Reshaping a Minibinder for Phosphoribosyl-AMP Cyclohydrolase

The surface this binder covers runs from the end of a helix, across neighboring strands and loops, to a short helix near the target's C-terminus. It mixes leucine and tyrosine side chains with charged groups and exposed backbone. The target is phosphoribosyl-AMP cyclohydrolase from Thermodesulfobacteriaceae, and the binder has 88 residues. All structures and binding effects here are computed, not measured, and may be mistaken.

Target sequence: MTYSPNFEKGNGLVPAIIQDYQTGKILMLGFLNKLAWEKTLETGLVHFYSRTRDKLWLKGETSGHYLVLKEIYVDCDEDTLLFKVEPKGPVCHEGYMSCFYRKLENGKLKIVEKKLYHPEEVYGKA

Starting binder: QTAAELAERLRYNMARARRRGVRSGQVEGAMDVTPRELLAEYDRLMARREANGGRLSPADREELREVYNRFKVYVAIYERLLRRAAAQ

In silico complex, binder last:
């Protein structure tokens, strides 16, 4: 496949919204450079680019909670992606299913998801 | 599944991938560690466990957990690529 979204518009990066293929739940947002896009297509597993670490990472490579790509949607400007995925475990590093586990209510953040694991059980103890 | 079972599946799938013409470039670069490097790390951990009466230090146990998770990822990659090749 030769299609590529518009990386130039975003200074080499394109955001992807990650949605659970079965439940429709929005799980996270991550950024891809061109290499992350190519590796995602080649492997069928979602890759992102980390500006902080200046490198490609396969989402869930350390936790084992990787994301199996099911469907790709592209927005009208071709500069934003929607990945429908099968998650192989909780997506959030903090142990929640999604990264959007806090709701803003009355000026305060309220946790609205169940914690499914403690990070020290998956990533080791500090 | 155990880490030993995943290691065996990974080795098996790597051999099948070579026979089916799945190029190493389709897998290499997916993670910082290659499948061959990951298997070598597993073998070193198992040799240390054997030398230490079947026990692993806390640091080695943490390393084994990381190896286990990366085995799961590589097995998933190879199995998807092999399914694509079989669909030809």
């Amino acid at each position: 496949m030769t299609y590529s979204p518009n990386f130039e518009k975003g200074n080499g990066l394109v955001p992807a919204i990650i949605q659970d293929y079965q439940t429709g739940k929005i799980l996270m947002l991550g950024f891809l450079n061109k290499l992350a896009w190519e590796k995602t297509l080649e492997t069928g597993l979602v890759h992102f680019y980390s500006r902080t670490r200046d490198k490609l990472w396969l989402k869930g490579e350390t936790s084992g909670h990787y994301l199996v790509l099911k469907e790709i949607y592209v927005d009208c400007d071709e500069d934003t992606l929607l990945f429908k995925v099968e998650p192989k475990g909780p997506v959030c590093h903090e142990g929640y299913m999604s990264c959007f586990y806090r709701k803003l209510e009355n000026g305060k953040l309220k946790i609205v998801e169940k914690k499914l694991y403690h990070p020290e059980e998956v990533y080791g103890k500090a | 599944q155990t880490a030993a079972e995943l290691a065996e599946r990974l080795r098996y799938n790597m051999a099948r991938a070579r026979r089916r013409g799945v190029r190493s470039g389709q897998v290499e670069g997916a993670m910082d560690v290659t499948p061959r490097e990951l298997l070598a790390e597993y073998d070193r951990l198992m040799a240390r466990r054997e030398a230490n009466g079947g026990r692993l230090s806390p640091a080695d146990r943490e390393e084994l957990r990381e190896v286990y998770n990366r085995f799961k990822v590589y097995v998933a990659i190879y199995e998807r690529l092999l399914r694509r090749a079989a669909a030809q």

A binder loop lies along the target's K39, H47, K55, L58 and E61. The binder's third helix stretches from the target's V122, past T62 and Y66, to T43 and L45. Each candidate mutates the running best, which is initially the starting binder.

Problem: With K72->M/I77->M, does the binder become less sticky toward the target?

Solution: Yes, it is predicted to be far less sticky. In the starting binder, K72 only grazes the target's G64 and Y66, while I77 rests against T43 and L45. The candidate has no reliable bound arrangement, so its contacts cannot tell us which methionine is responsible.

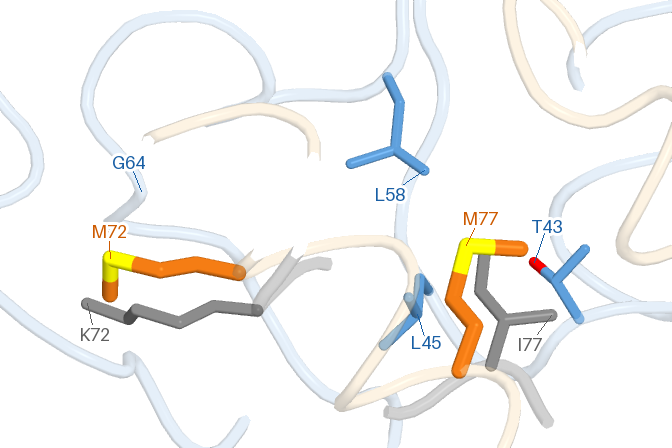
I77->M and K72->M near the target's T43, L45, L58 and G64, with old side chains gray, new ones orange and target residues blue. In every panel, a dashed line is a polar contact in that particular model; only those that persist from model to model count as bonds in the text.

Problem: We need a binder at least as good as the running best. Does I77->T clear that bar?

Solution: No, it falls far short in the prediction, and its placement is uncertain. Threonine keeps isoleucine's branching but is smaller and polar, so it probably covers the target's T43 and greasy L45 poorly.

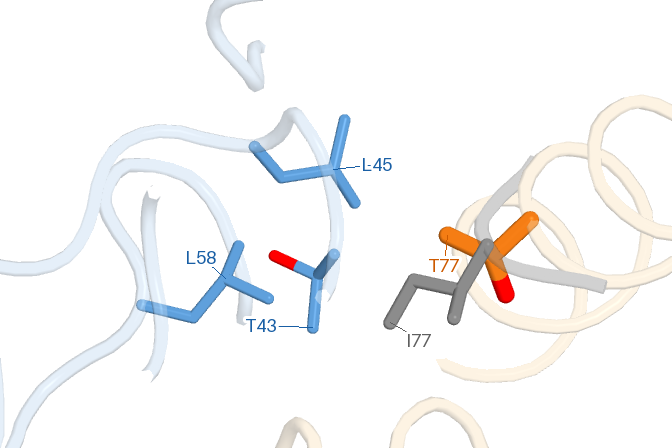
I77->T beside the target's T43, L45 and L58.

Problem: If Q26->Y/A76->M/R80->S were made, would binding suffer?

Solution: Yes, predicted binding suffers badly. Beforehand, the binder's Q26 brushes the target's E42 and T43, A76 sits against Y66, and R80 lies on G44 while hydrogen bonding to the T43 backbone. Methionine might crowd its site and serine might lack reach, but no dependable complex emerges to show either.

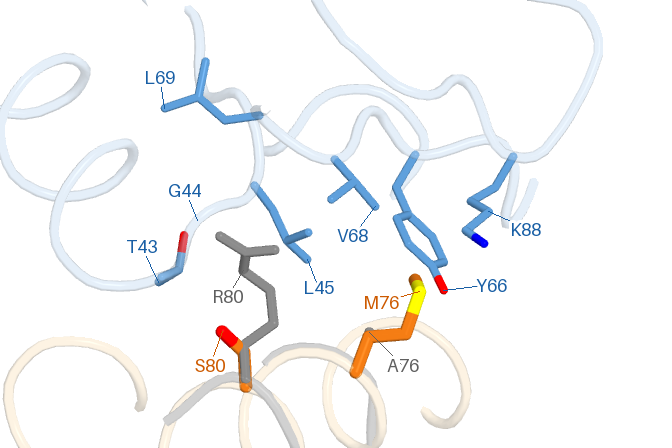
R80->S and A76->M, laid onto the earlier design's pose, near the target's T43, G44, L45 and Y66.

Problem: Does I77->M by itself make the binder less sticky?

Solution: Yes, far less sticky by prediction, with no settled position on the target. This mutation is therefore enough to cause a loss like the first candidate's. Methionine is hydrophobic too, which suggests that the target's T43 and L45 favor isoleucine's compact, branched shape as well as its greasiness.

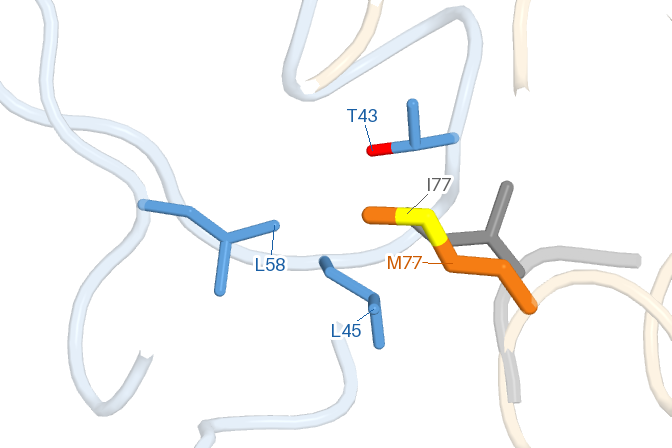
I77->M beside the target's T43, L45 and L58.

Problem: Does D32->E at least match the running best?

Solution: Yes, it is predicted to surpass it, and it becomes the running best. Both acids form a salt bridge from the binder's loop to the target's K55. Glutamate's extra carbon may let the charges meet more comfortably, though the contacts themselves show no difference.

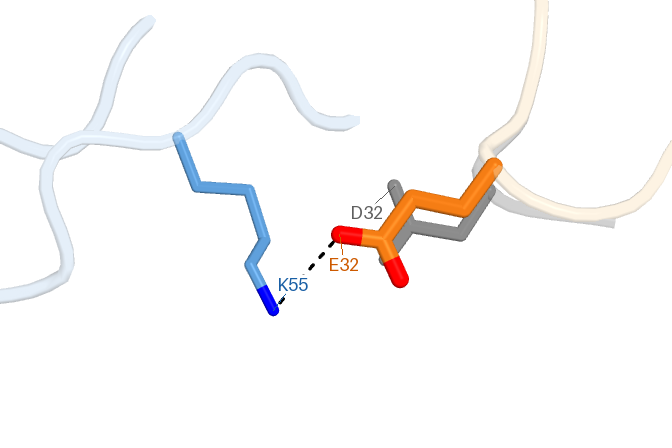
D32->E opposite the target's K55.

Problem: Would binding suffer with E28->D/V73->G?

Solution: Yes, computed binding suffers severely. In the running best, the binder's E28 hydrogen bonds through its backbone to the target's K39, and V73 nestles against L58 and Y66. The candidate cannot be placed with confidence, and we cannot divide the loss between the shorter acid and the missing valine.

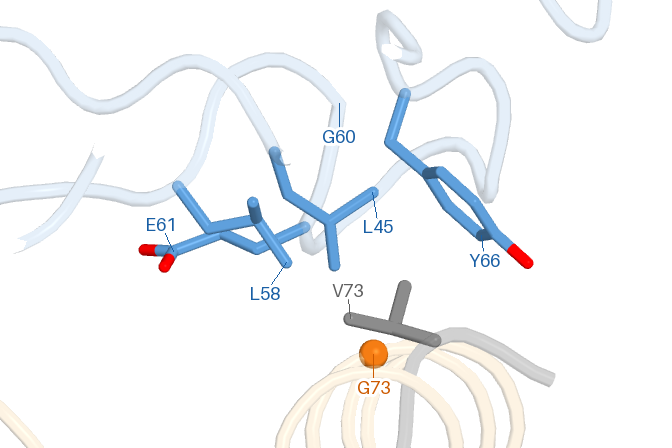
V73->G near the target's L45, L58, E61 and Y66.

Problem: With E28->I/I77->N, does the binder lose stickiness?

Solution: Yes, it is expected to lose a great deal, and no trustworthy complex forms. Polar asparagine replaces the isoleucine that covers the target's T43 and L45, a likely cost given the earlier results there. The binder's position 28, whose backbone holds the target's K39 in the running best, may also contribute.

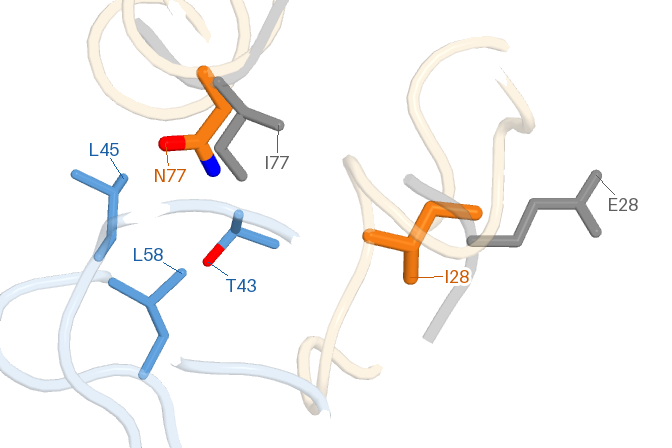
I77->N and E28->I, laid onto the earlier design's pose, with the target's T43, L45 and L58.

Problem: Is R80->H at least as good as the running best?

Solution: Yes, it roughly matches it in the prediction, and the running best stays unchanged. The arginine lies against the target's G44, whereas histidine's ring covers both T43 and G44. The binder's R84 also gains a hydrogen bond to the target's L41 backbone, yet these additions bring no clear benefit.

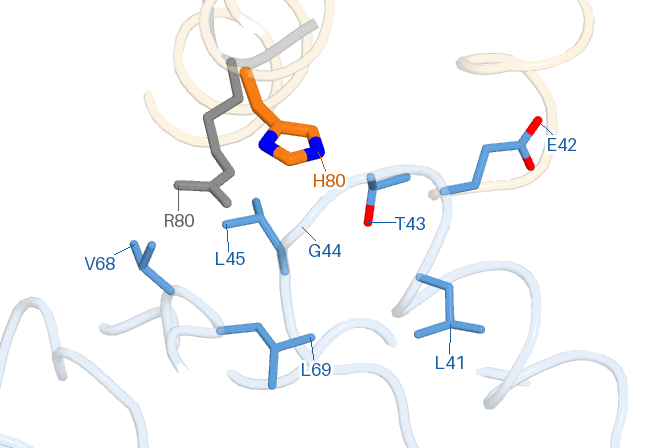
R80->H near the target's L41, E42, T43 and G44.

Problem: If E66->L/V73->G were made, would binding suffer?

Solution: No, predicted binding actually improves, and both mutations enter the running best. The binder's E66 has no steady partner, and its leucine replacement lightly touches the target's E61 and T62. G73 gives up valine's packing against the target's L58 and Y66, merely skimming L45 and Y66. New backbone hydrogen bonds join the binder's E32 to the target's E61 and its N69 to the target's Y66. Meanwhile, the binder's A76 leaves Y66, and R84 loses its bond to the E42 backbone.

Removing an acid near the target's E61 may ease repulsion, and glycine may let the helix settle closer. Neither effect is isolated, but since V73->G also appears in an earlier, much poorer candidate, its companion mutation seems to matter.

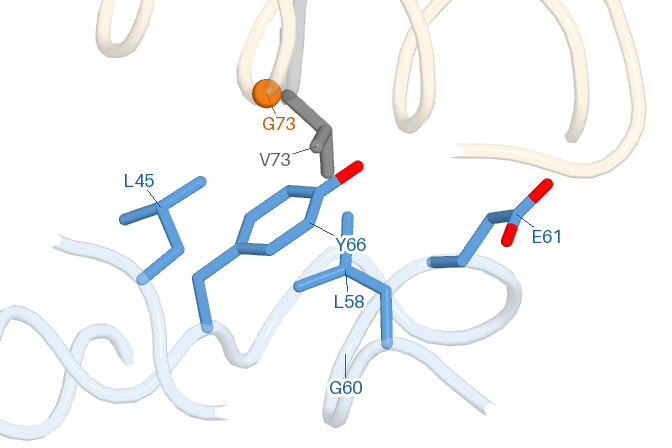
V73->G among the target's L45, L58, E61 and Y66.

Problem: Does N69->R/G73->N/R80->K leave the binder less sticky?

Solution: Yes, modelled binding is far weaker, with no clear docking position. In the running best, the binder's N69 hydrogen bonds to the backbone of the target's T62 and S63 and fits against S63 and G64. R80 bonds to the L41 and E42 backbone. Bulky arginine at 69 could spoil that close fit, but so could a side chain at 73, and lysine may not reproduce R80's bonds.

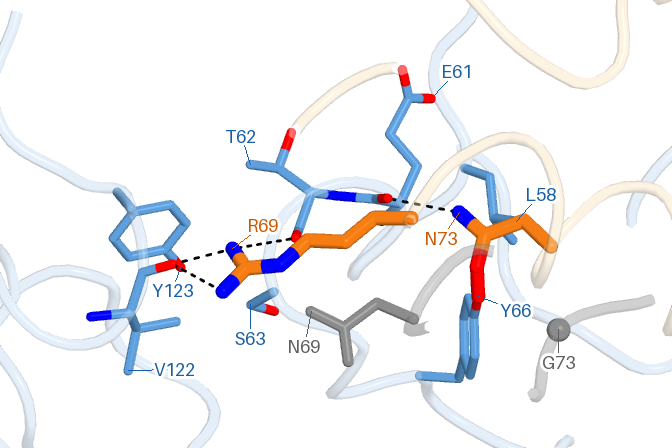
N69->R and G73->N near the target's E61, T62, S63 and Y66.

Problem: Does A30->L clear the bar set by the running best?

Solution: Yes, it is predicted to be about level, and it is not carried forward. The alanine's backbone hydrogen bond to the target's H47 disappears, while leucine leans on K39 and the binder's G73 gains a backbone bond to the target's Y66. The gains and the loss may simply cancel.

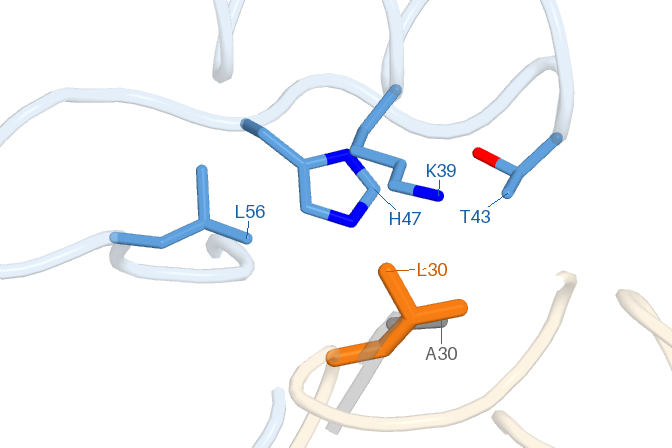
A30->L near the target's K39, T43, H47 and L56.

Problem: Would G25->W/I77->N hurt binding?

Solution: Yes, greatly, according to the prediction, and the bound arrangement is unclear. Tryptophan adds bulk where the binder's glycine just reaches the target's K39 and E42. Asparagine again removes the hydrophobic cover over T43 and L45, which could account for the loss, although the mutations are not separated.

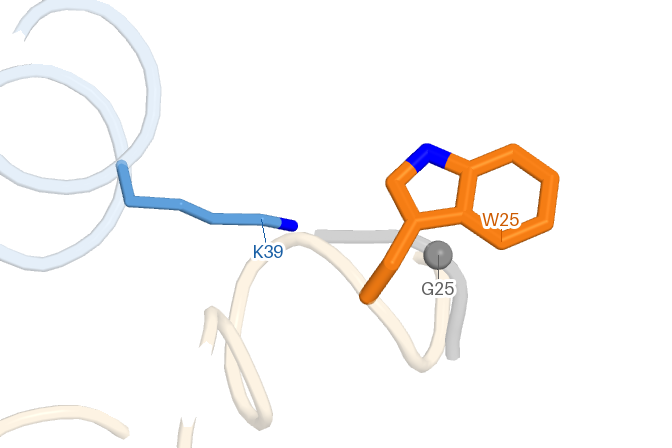
G25->W, laid onto the earlier design's pose, near the target's K39.

Problem: With G25->W/R70->N, does the binder become less sticky?

Solution: Yes, it is computed to be much less sticky. W25 now presses against the target's E42, but N70 only grazes E61 and Y66, losing arginine's packing and salt bridge with E61. The binder's E32 also loses its backbone bond to E61, and R80 its bond to L41, while G73 gains one to Y66. The lost charge pair is a plausible cause, though the tryptophan may share the blame.

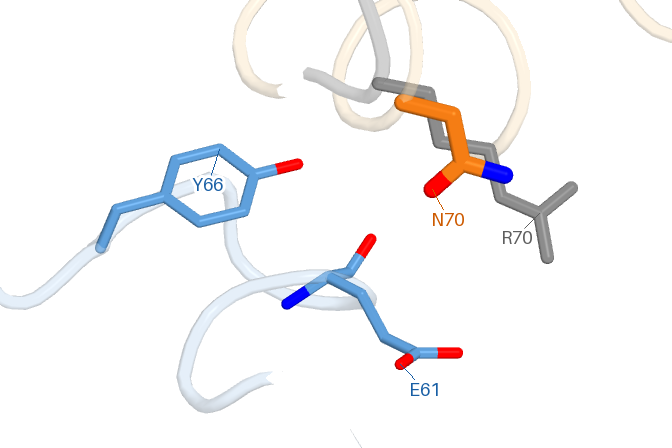
R70->N near the target's E61 and Y66.

Problem: Does E28->Y/R65->D/L66->K hold up against the running best?

Solution: No, it is predicted to fall short. The binder's Y28 keeps the backbone bond to the target's K39, G25 gains one there, and K66 brushes E61 and T62 just as leucine does. The clearest loss is at the binder's position 65, where arginine hydrogen bonds to the target's E121 backbone and aspartate finds no lasting partner. A short acid probably suits this acidic spot poorly, but it is not tested alone.

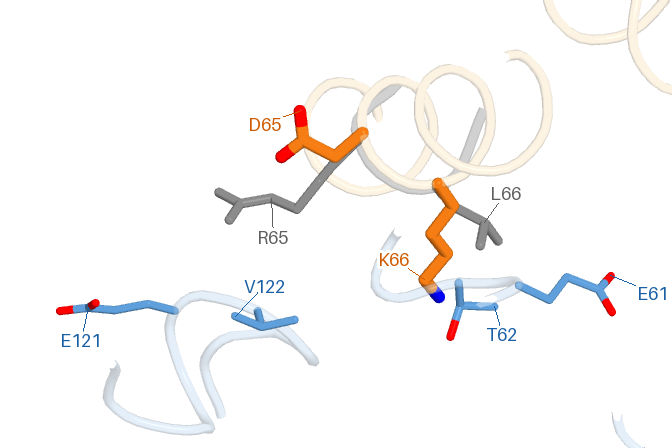
R65->D and L66->K near the target's E61, T62, E121 and V122.

Problem: If N13->L/G25->S/R80->H were made, would binding suffer?

Solution: No, it is expected to improve, and all three mutations join the running best. The binder's position 13, in the first helix, has no steady target contact before or after. S25 touches the target's K39 and E42 as lightly as glycine does. H80 keeps arginine's packing on T43 and G44 and its bond to the E42 backbone but drops the bond to L41, while the binder's A76 gains contact with L45. R80->H alone is neutral in an earlier background, and the contacts do not reveal which mutation helps here.

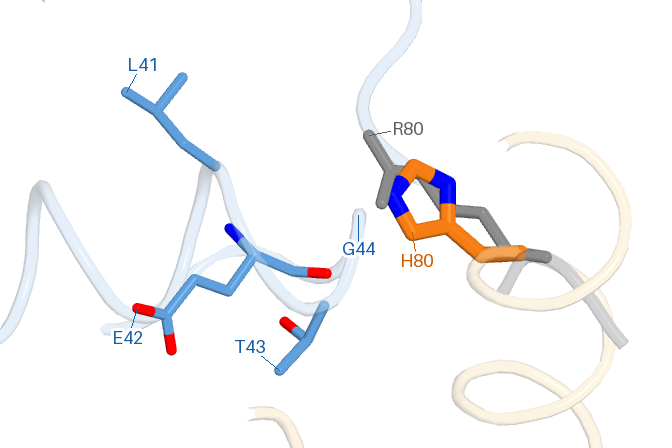
R80->H against the target's L41, E42, T43 and G44.

Problem: Does A30->E make the binder less sticky?

Solution: Yes, far less sticky in the prediction. In place of alanine's backbone bond to the target's H47, glutamate makes its own hydrogen bond to H47, lies against K39 and T43, and forms a salt bridge with K39. However, it sits near the target's negative E42, and the binder's E28 loses its backbone bond to K39. Since leucine is tolerated here, charge seems a likelier culprit than size.

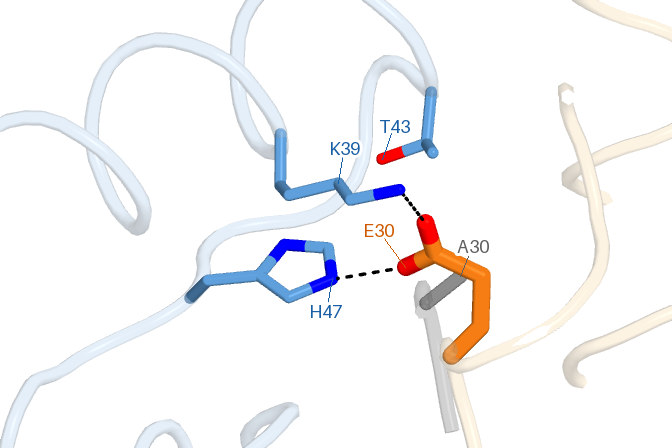
A30->E near the target's K39, T43 and H47.

The best design overall carries N13->L/G25->S/D32->E/E66->L/V73->G/R80->H. It is predicted to bind far better than the starting binder, with a confidently modelled interface.

Final binder: QTAAELAERLRYLMARARRRGVRSSQVEGAMEVTPRELLAEYDRLMARREANGGRLSPADREELRLVYNRFKGYVAIYEHLLRRAAAQ

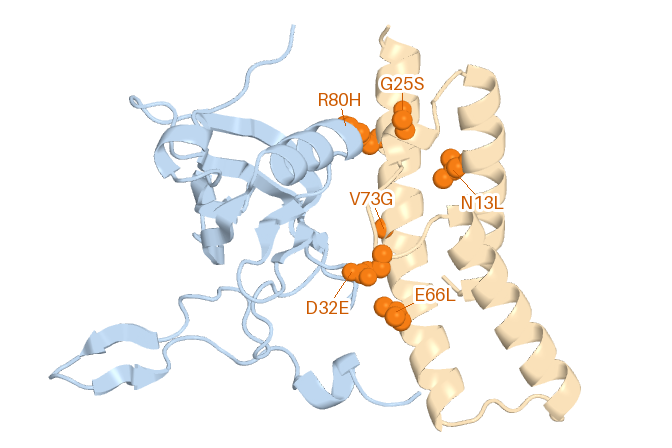
The whole final complex, with the target pale blue, the binder pale orange and side chains that differ from the start as orange spheres.

For this target, the predictions favor isoleucine at binder position 77, covering the target's T43 and L45, and glutamate at 32, reaching K55. They also support keeping asparagine at 69 against the T62 to G64 loop, arginine at 70 opposite E61, and arginine at 65 near E121 and V122, although these are only ever changed alongside other residues. Histidine or arginine suits binder position 80 over the target's T43 and G44, and glycine at 73 works when paired with leucine at 66.

In the binder's loop, the favored design holds the target's K39 and H47 through the backbone of positions 28 and 30, with M31 against L58, E61 and Y66. The predictions argue against methionine or polar residues at binder position 77, and against glutamate at 30, close to the target's E42, even though it gains a salt bridge there.